User: The target is a tail fiber protein from Pseudomonadota.

Target sequence: MALNTPFYPYATTNAAGSFSVQSAGYVQGVYQDEPAIRYSLASGTLSPNATGPIWGGMAISESIAPASNYDRTLGGTIVPATAVSNITGFSVFNNAYSMVGSPSSPVPLAGNAGASVAFFRLGCGIRIPVAMDPSLVSLDGSLITTQVSWDFNNQVLQPYDASTPTYSITSQTATFSNGVWTVVVVMAAASPVGGVGDLINISGATNSGTGGNSLVNGNQTVTAFIDNQHFSYQVVAPAGAIGTIAGTQVLNYGTGALPVKILDINAGNSMTVVYNPTTGAATWNRQGYAALIQI

Starting minibinder: GEPVYNYFEERDGITYKVFELDDYKQLVVYRRGGRWYIEYYYVDDDDNIYVLEEWYLDGADDIDVDVEKEADHDFHVTVTDLS

Predicted structure:
Amino acid sequence: MALNTPFYPYATTNAAGSFSVQSAGYVQGVYQDEPAIRYSLASGTLSPNATGPIWGGMAISESIAPASNYDRTLGGTIVPATAVSNITGFSVFNNAYSMVGSPSSPVPLAGNAGASVAFFRLGCGIRIPVAMDPSLVSLDGSLITTQVSWDFNNQVLQPYDASTPTYSITSQTATFSNGVWTVVVVMAAASPVGGVGDLINISGATNSGTGGNSLVNGNQTVTAFIDNQHFSYQVVAPAGAIGTIAGTQVLNYGTGALPVKILDINAGNSMTVVYNPTTGAATWNRQGYAALIQI
Amino acid sequence: GEPVYNYFEERDGITYKVFELDDYKQLVVYRRGGRWYIEYYYVDDDDNIYVLEEWYLDGADDIDVDVEKEADHDFHVTVTDLS
Repeated sequence: MALNTPFYPYATTNAAGSFSVQSAGYVQGVYQDEPAIRYSLASGTLSPNATGPIWGGMAISESIAPASNYDRTLGGTIVPATAVSNITGFSVFNNAYSMVGSPSSPVPLAGNAGASVAFFRLGCGIRIPVAMDPSLVSLDGSLITTQVSWDFNNQVLQPYDASTPTYSITSQTATFSNGVWTVVVVMAAASPVGGVGDLINISGATNSGTGGNSLVNGNQTVTAFIDNQHFSYQVVAPAGAIGTIAGTQVLNYGTGALPVKILDINAGNSMTVVYNPTTGAATWNRQGYAALIQI
Repeated sequence: GEPVYNYFEERDGITYKVFELDDYKQLVVYRRGGRWYIEYYYVDDDDNIYVLEEWYLDGADDIDVDVEKEADHDFHVTVTDLS
């Protein structure tokens, strides 16, 4: 018997008498696939720049791992994702990794920098239960390719929303050296940008250079990071391609449809995670709403 | 309610009474260190066990655990101290 128990409840109850068990639904972050698909299971470490802990069934961003003494395991550094453009995968519970629960916070968390995180990358075909907004029950019977969005604050599926949160950019300033433009971004206020490797999306910029506006809009990768208001990206283009950058410029987050298929919906009988950012505690909601997604 | 399919199974020298509730869902009963445990399991296709909920009973030499299906996905568990 090769038992692998990914997590163990700390909130045990005296059994004298009788009680009820509800067996319908999914457990968030507990994948259900053939052993062969498990070769796609990846691991990484929680980044010191992560804005919160990782639990199973979250959208995550993986960056290429730098060398470090803490990084004794293989894999990149992991943070919670902040926009569709920077999702690289979804986390899962796996007891072989250093996710830790406690009596007051029984959901296992990767909560400290360097903690091991188990996840699957987008496109591997794994099926993962994730939490969802209850309103999504109305999608029952729809095509599995029906568009949905991700609520990055609560880490749940939400109804498709073509509108996106935007964050005003004060300036973009480009300098050229050796075939590469470095574009420094200054935000008007704090943004969700978390560090080098983040995928960001920019719109509304104009470019007086010969390369046109597309060079300073769209998806960009952060290549240097001071803080969530001061960072830069790079563009490979000839001299003169970027000039003065102007316009009503914004950073877009949470844009577009989540790139997943919805295979099944469970209304109110699933176990989903409730995270309290004030206390740092994660507990199980036993009457949660969940969807089985294929990534 | 209706009776639930159950059987005994040895796991690492401990006898478990196993109740099959639903696909991937089990309730098990065993004794360890003088304490009785009743655990609600999710068991995936790789035989990974996820302990979703756990109950205990101390001070009993023997117990009876009755599991009855009350409706689809609804189970009533009664624990009787036979000491």

Advisor: All the structures and binding effects I describe are computed predictions, not laboratory measurements.

User: What does E39Y do to the starting binder?

Advisor: Computed binding stays about level. Neither glutamate nor tyrosine at this spot in the binder's fourth strand makes steady contact with the target. The starting design remains the reference for the next swap.

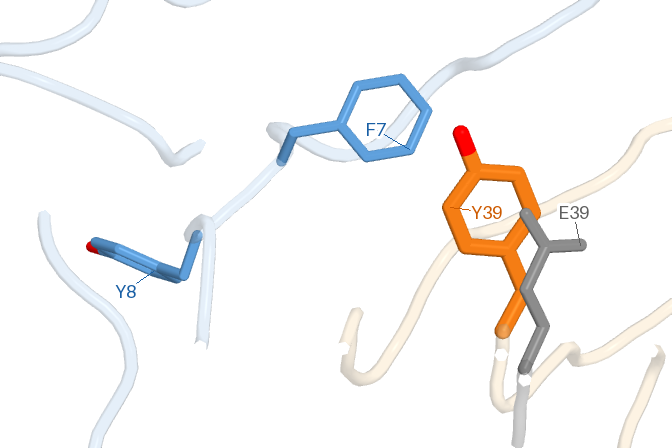
E39Y is shown with target Phe7 and Tyr8, with the old side chain gray, the new one orange and target residues blue. Each close-up shows one of several predicted models, with close polar atoms joined by dashes; the text follows the consensus of the predictions, so the two can differ.

User: What about Y40I+Y42L?

Advisor: Computed binding goes down, so the pair is dropped. Binder Tyr40 rests against target Val21 and hydrogen-bonds to the Gln22 backbone, while binder Tyr42 touches target Val30 and hydrogen-bonds to Gln32. The replacements keep the nonpolar contacts, and leucine adds target Val27, but neither has a hydroxyl. The missing hydrogen bonds probably matter, though neither swap can be blamed alone.

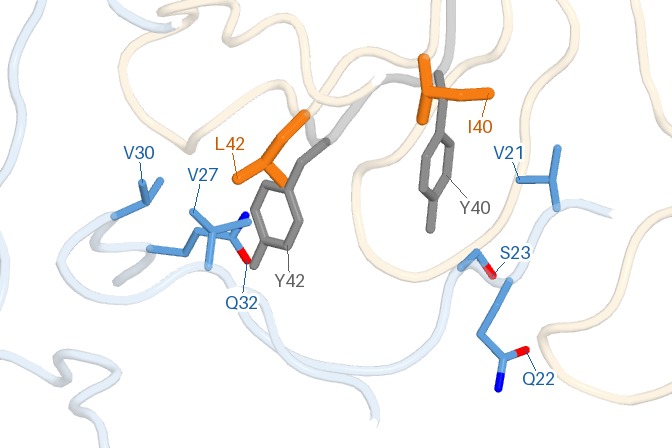
Y40I+Y42L is shown with target Val21, Gln22, Val27, Val30 and Gln32.

User: And N48Y?

Advisor: There is little change in computed binding. Binder Asn48, in the fifth strand, has no steady partner, and tyrosine only grazes target Asn95. Packing elsewhere shows both gains and losses. The reference stays.

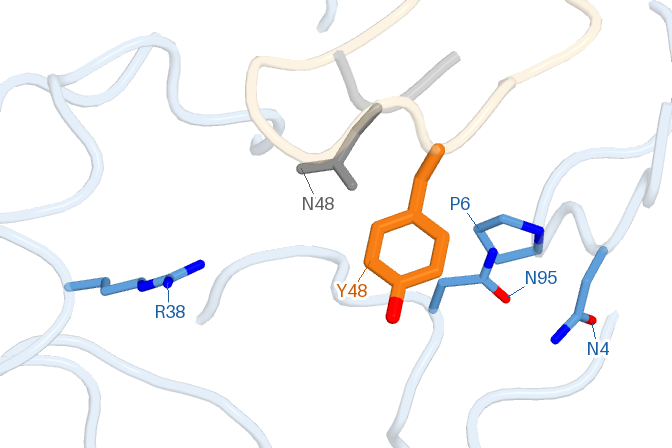
N48Y appears with target Asn4, Pro6, Arg38 and Asn95.

User: How does H73M fare?

Advisor: It sends computed binding down. Binder His73 sits in a loop, pairing backbones with target Ser23 and touching Ala24. Methionine keeps both contacts and also leans on target Ser23, but a further hydrogen bond from the binder backbone to that serine disappears, which may explain the decline. Histidine stays.

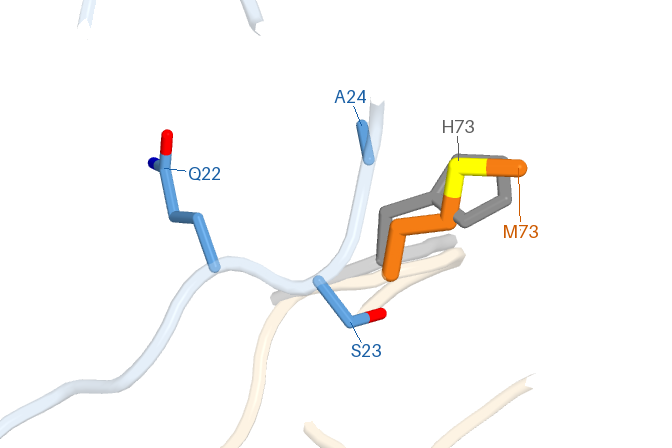
H73M is shown beside target Gln22, Ser23 and Ala24.

User: What happens with T78H?

Advisor: Computed binding holds steady. Either residue at this seventh-strand position only brushes target Gly17 and Ser18. Binder His76 gains a hydrogen bond to target Ser20 without evident benefit, and the swap is not kept.

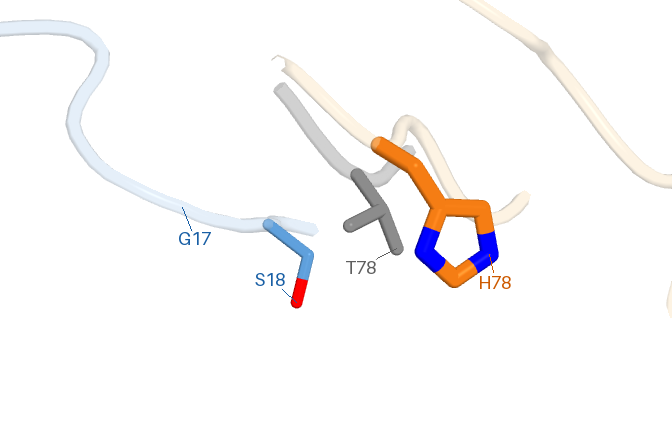
T78H appears with target Gly17 and Ser18.

User: What about K25M+Y56M?

Advisor: Computed binding goes down sharply. In the reference, binder Lys25 on the third strand hydrogen-bonds to the backbone of target Ser23 and Gly25. Binder Tyr56 on the fifth lies along target Thr12, Thr13 and Asn14, pairing backbones with Thr13 and Ala15. Methionine offers neither lysine's amino group nor tyrosine's ring, but the variant cannot be placed reliably, so the cause is uncertain. Neither swap is kept.

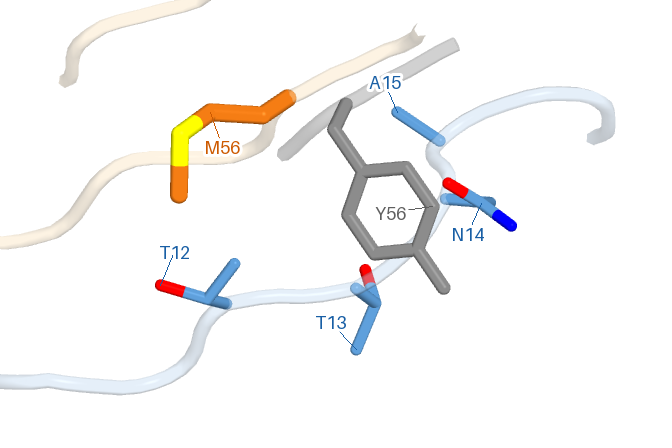
Y56M is shown with target Thr12, Thr13, Asn14 and Ala15.

User: And L21I?

Advisor: Computed binding is essentially unchanged, and the reference stands. Binder Leu21, on the second strand, skims target Val21 and Ser23, and isoleucine skims only the serine. A conservative swap at such a marginal contact seems to matter little.

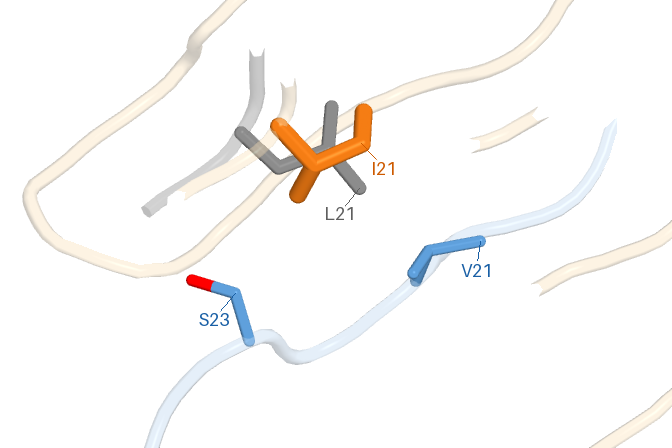
L21I appears beside target Val21 and Ser23.

User: What does D74R do?

Advisor: It leaves computed binding about where it is. Binder Asp74, on the seventh strand, hydrogen-bonds to target Gln22, whereas arginine makes only glancing contact with target Val21 and Gln22. That bond appears dispensable, but the swap is not carried forward.

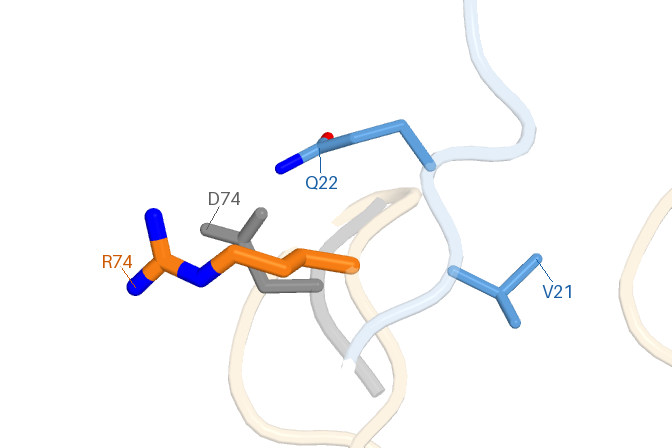
D74R is shown with target Val21 and Gln22.

User: How about V77N?

Advisor: Computed binding goes far down. Binder Val77 pairs its backbone with target Phe19 and packs against that residue, while the variant has no dependable bound arrangement. Asparagine is polar and less inclined to form strands, so it probably suits both roles poorly. Valine stays.

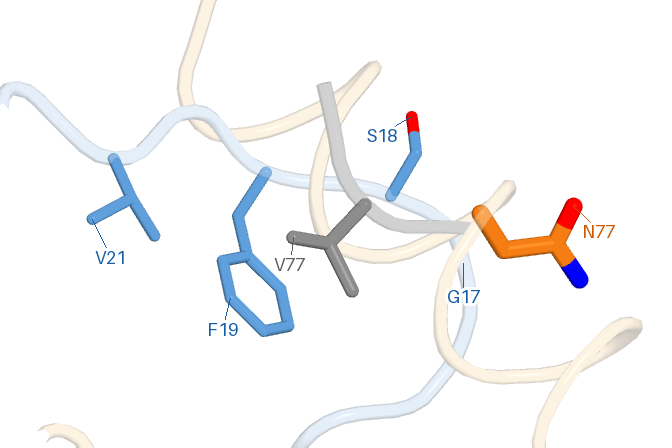
V77N is laid onto the reference's pose, with target Gly17, Ser18, Phe19 and Val21.

User: What happens with Y50F?

Advisor: Computed binding goes up, and this becomes the reference. Binder Tyr50, on the fifth strand, sits against target Pro6, Phe7 and Val30. Phenylalanine trades the proline for target Phe93, suggesting that this nonpolar patch prefers a side chain without the hydroxyl. Nearby, binder Asp46 gains a hydrogen bond to target Tyr31, and binder Asn48 gains one to the target's Asn95 backbone.

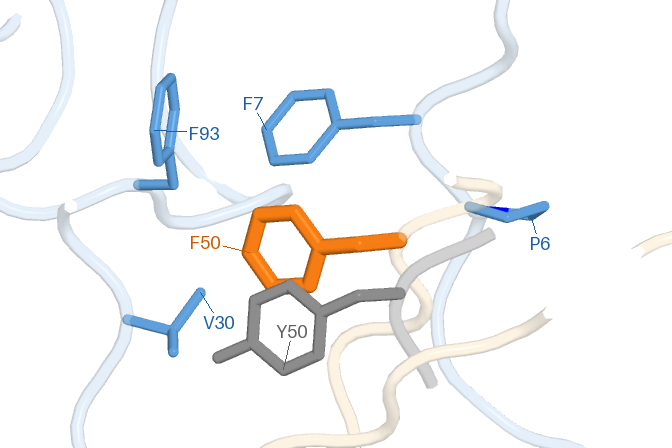
Y50F is shown with target Pro6, Phe7, Val30 and Phe93.

User: And V79R?

Advisor: This trial takes computed binding up, so Arg79 joins Phe50 in the reference. Binder Val79, on the seventh strand, only pairs backbones with target Gly17. Arginine keeps that pairing, lies along target Ala15, Ala16 and Gly17, and hydrogen-bonds to both alanines' backbones. Its length and hydrogen-bond donors plausibly suit a stretch where small residues leave the backbone accessible.

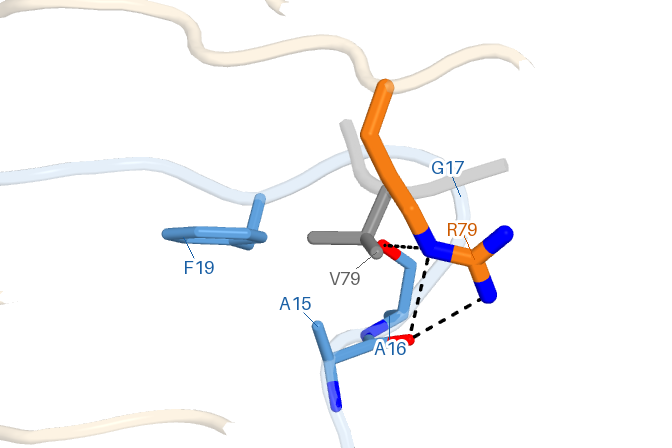
V79R appears with target Ala15, Ala16, Gly17 and Phe19.

User: What does F75Y do?

Advisor: Computed binding goes down, and binder Phe75 stays. Both residues pair backbones with target Val21 and rest on Ser23, so the local contacts do not explain the result. Elsewhere, despite some new contacts, binder Phe50 loses target Pro108 and Trp284, which may reflect a subtly altered fit.

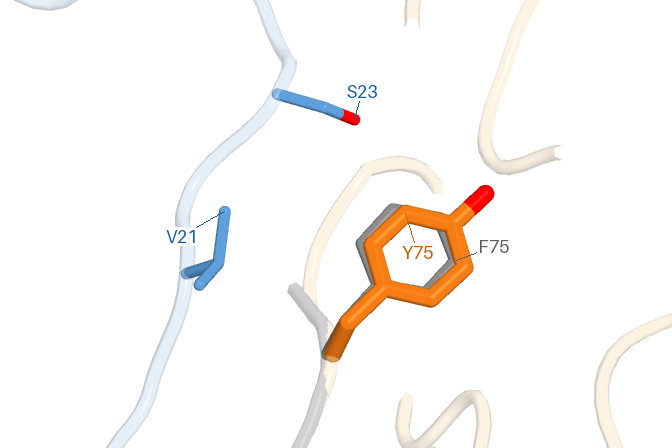
F75Y is shown beside target Val21 and Ser23.

User: How does F50V+L57Y fare?

Advisor: Together they move computed binding up, and both enter the reference. Binder Phe50 touches target Phe7, Val30, Phe93, Pro108 and Trp284. Valine keeps just Phe93 and Trp284, and binder Leu52 now reaches that tryptophan too. Further along the strand, binder Leu57 has no steady contact, and tyrosine only grazes target Ala15. A smaller residue at position 50 may let the strand settle differently, but neither swap is tested alone.

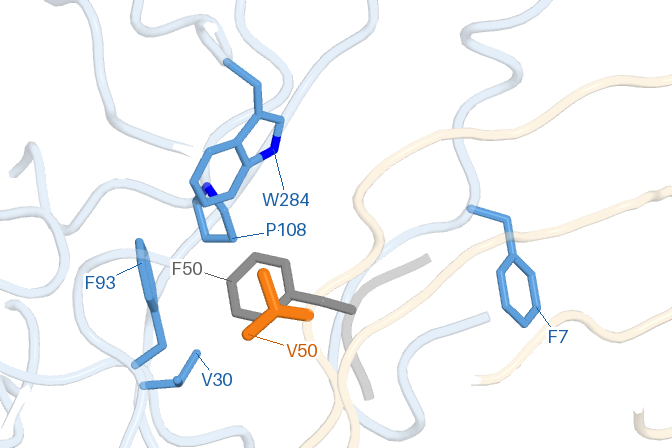
F50V appears with target Phe7, Val30, Phe93, Pro108 and Trp284.

User: What about Y56R?

Advisor: Computed binding goes down. In the current reference, binder Tyr56 packs against target Thr13. Arginine instead touches target Thr12 and pairs backbones with Thr13 and Ala15, and more contacts form elsewhere. These gains do not account for the decline, though losing the aromatic ring might. Tyrosine stays.

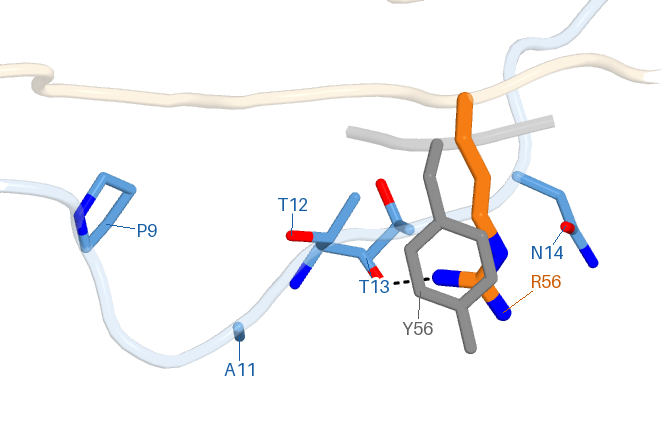
Y56R is shown with target Pro9, Ala11, Thr12, Thr13 and Asn14.

User: And H73N?

Advisor: It drives computed binding steeply down and is dropped. Asparagine keeps histidine's backbone pairing with target Ser23 and contact with Ala24, but the binder shifts. Binder Lys25 loses its hydrogen bond to target Ala24, and binder Tyr40 and Tyr56 lose their packing against target Ser23 and Thr13, respectively. Since methionine also does worse, histidine's particular shape may help seat this loop.

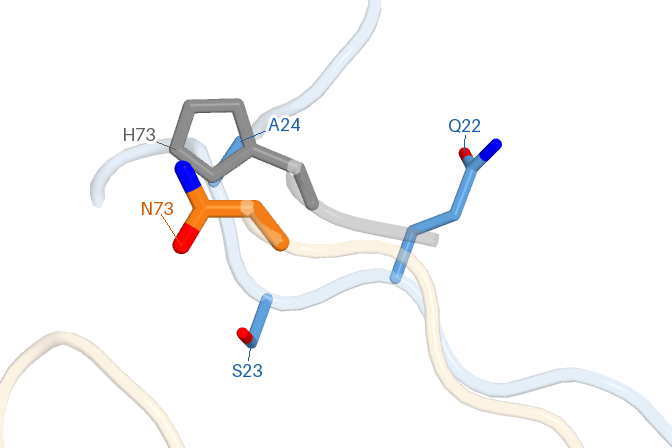
H73N appears beside target Gln22, Ser23 and Ala24.

User: What happens with E54S+V77L?

Advisor: Computed binding goes down by a wide margin, so the reference stands. There, binder Glu54 on the fifth strand lies against target Tyr10, and binder Val77 against target Phe19. The variant's placement is too uncertain to read contacts from. As with V77N, losing a compact, beta-branched valine may be responsible, but the shorter serine could also contribute.

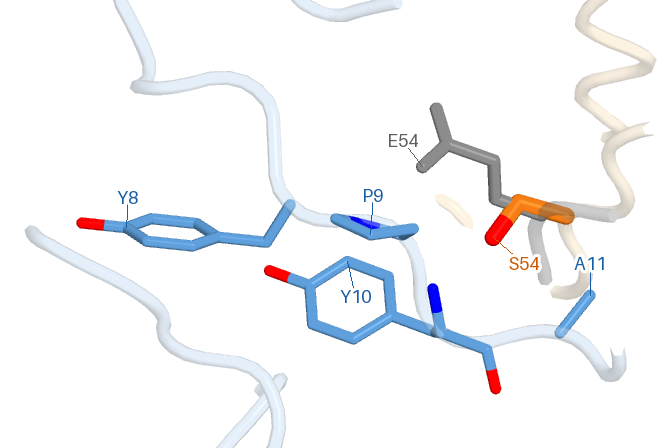
E54S is laid onto the reference's pose, with target Tyr8, Pro9, Tyr10 and Ala11.

User: Which design is best overall, and what does this target want?

Advisor: The best carries Y50V+L57Y+V79R relative to the start. Its computed binding is far higher, and its interface is confidently predicted.

Final sequence: GEPVYNYFEERDGITYKVFELDDYKQLVVYRRGGRWYIEYYYVDDDDNIVVLEEWYYDGADDIDVDVEKEADHDFHVTRTDLS

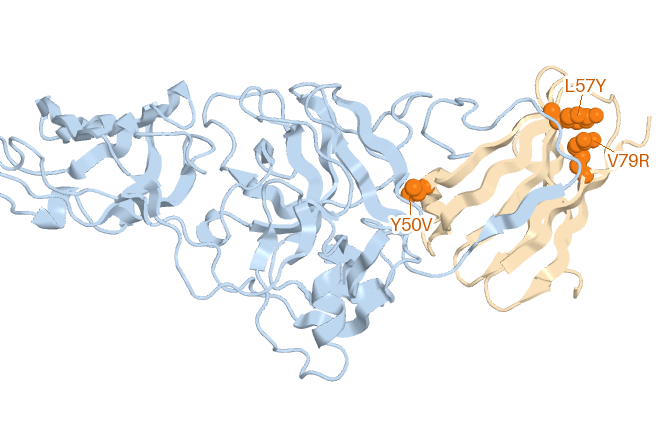
The final complex shows the target in pale blue and the binder in pale orange, with side chains that differ from the start as orange spheres.

The predictions favor backbone pairing from binder His73, Phe75, Val77 and Arg79 to target Ser23, Val21, Phe19 and Gly17, respectively. Side chains matter along this edge too: histidine at 73, a ring without a hydroxyl at 75, a compact nonpolar residue at 77 and a long hydrogen-bond donor at 79.

On the fifth strand, they favor nonpolar binder residues at 50 and 52, facing target Val27, Phe93, Met271 and Trp284, and tyrosine at 56. Binder Lys25, Tyr40 and Tyr42 supply hydrogen bonds to the target backbone. Binder Asp46 and Glu53 form modelled salt bridges with target Arg38 and Arg286, though no trial tests them.

The predictions argue against replacing binder His73 or Val77, adding a ring hydroxyl at 50 or 75, putting arginine at 56, making both 40 and 42 aliphatic, or placing methionine at both 25 and 56.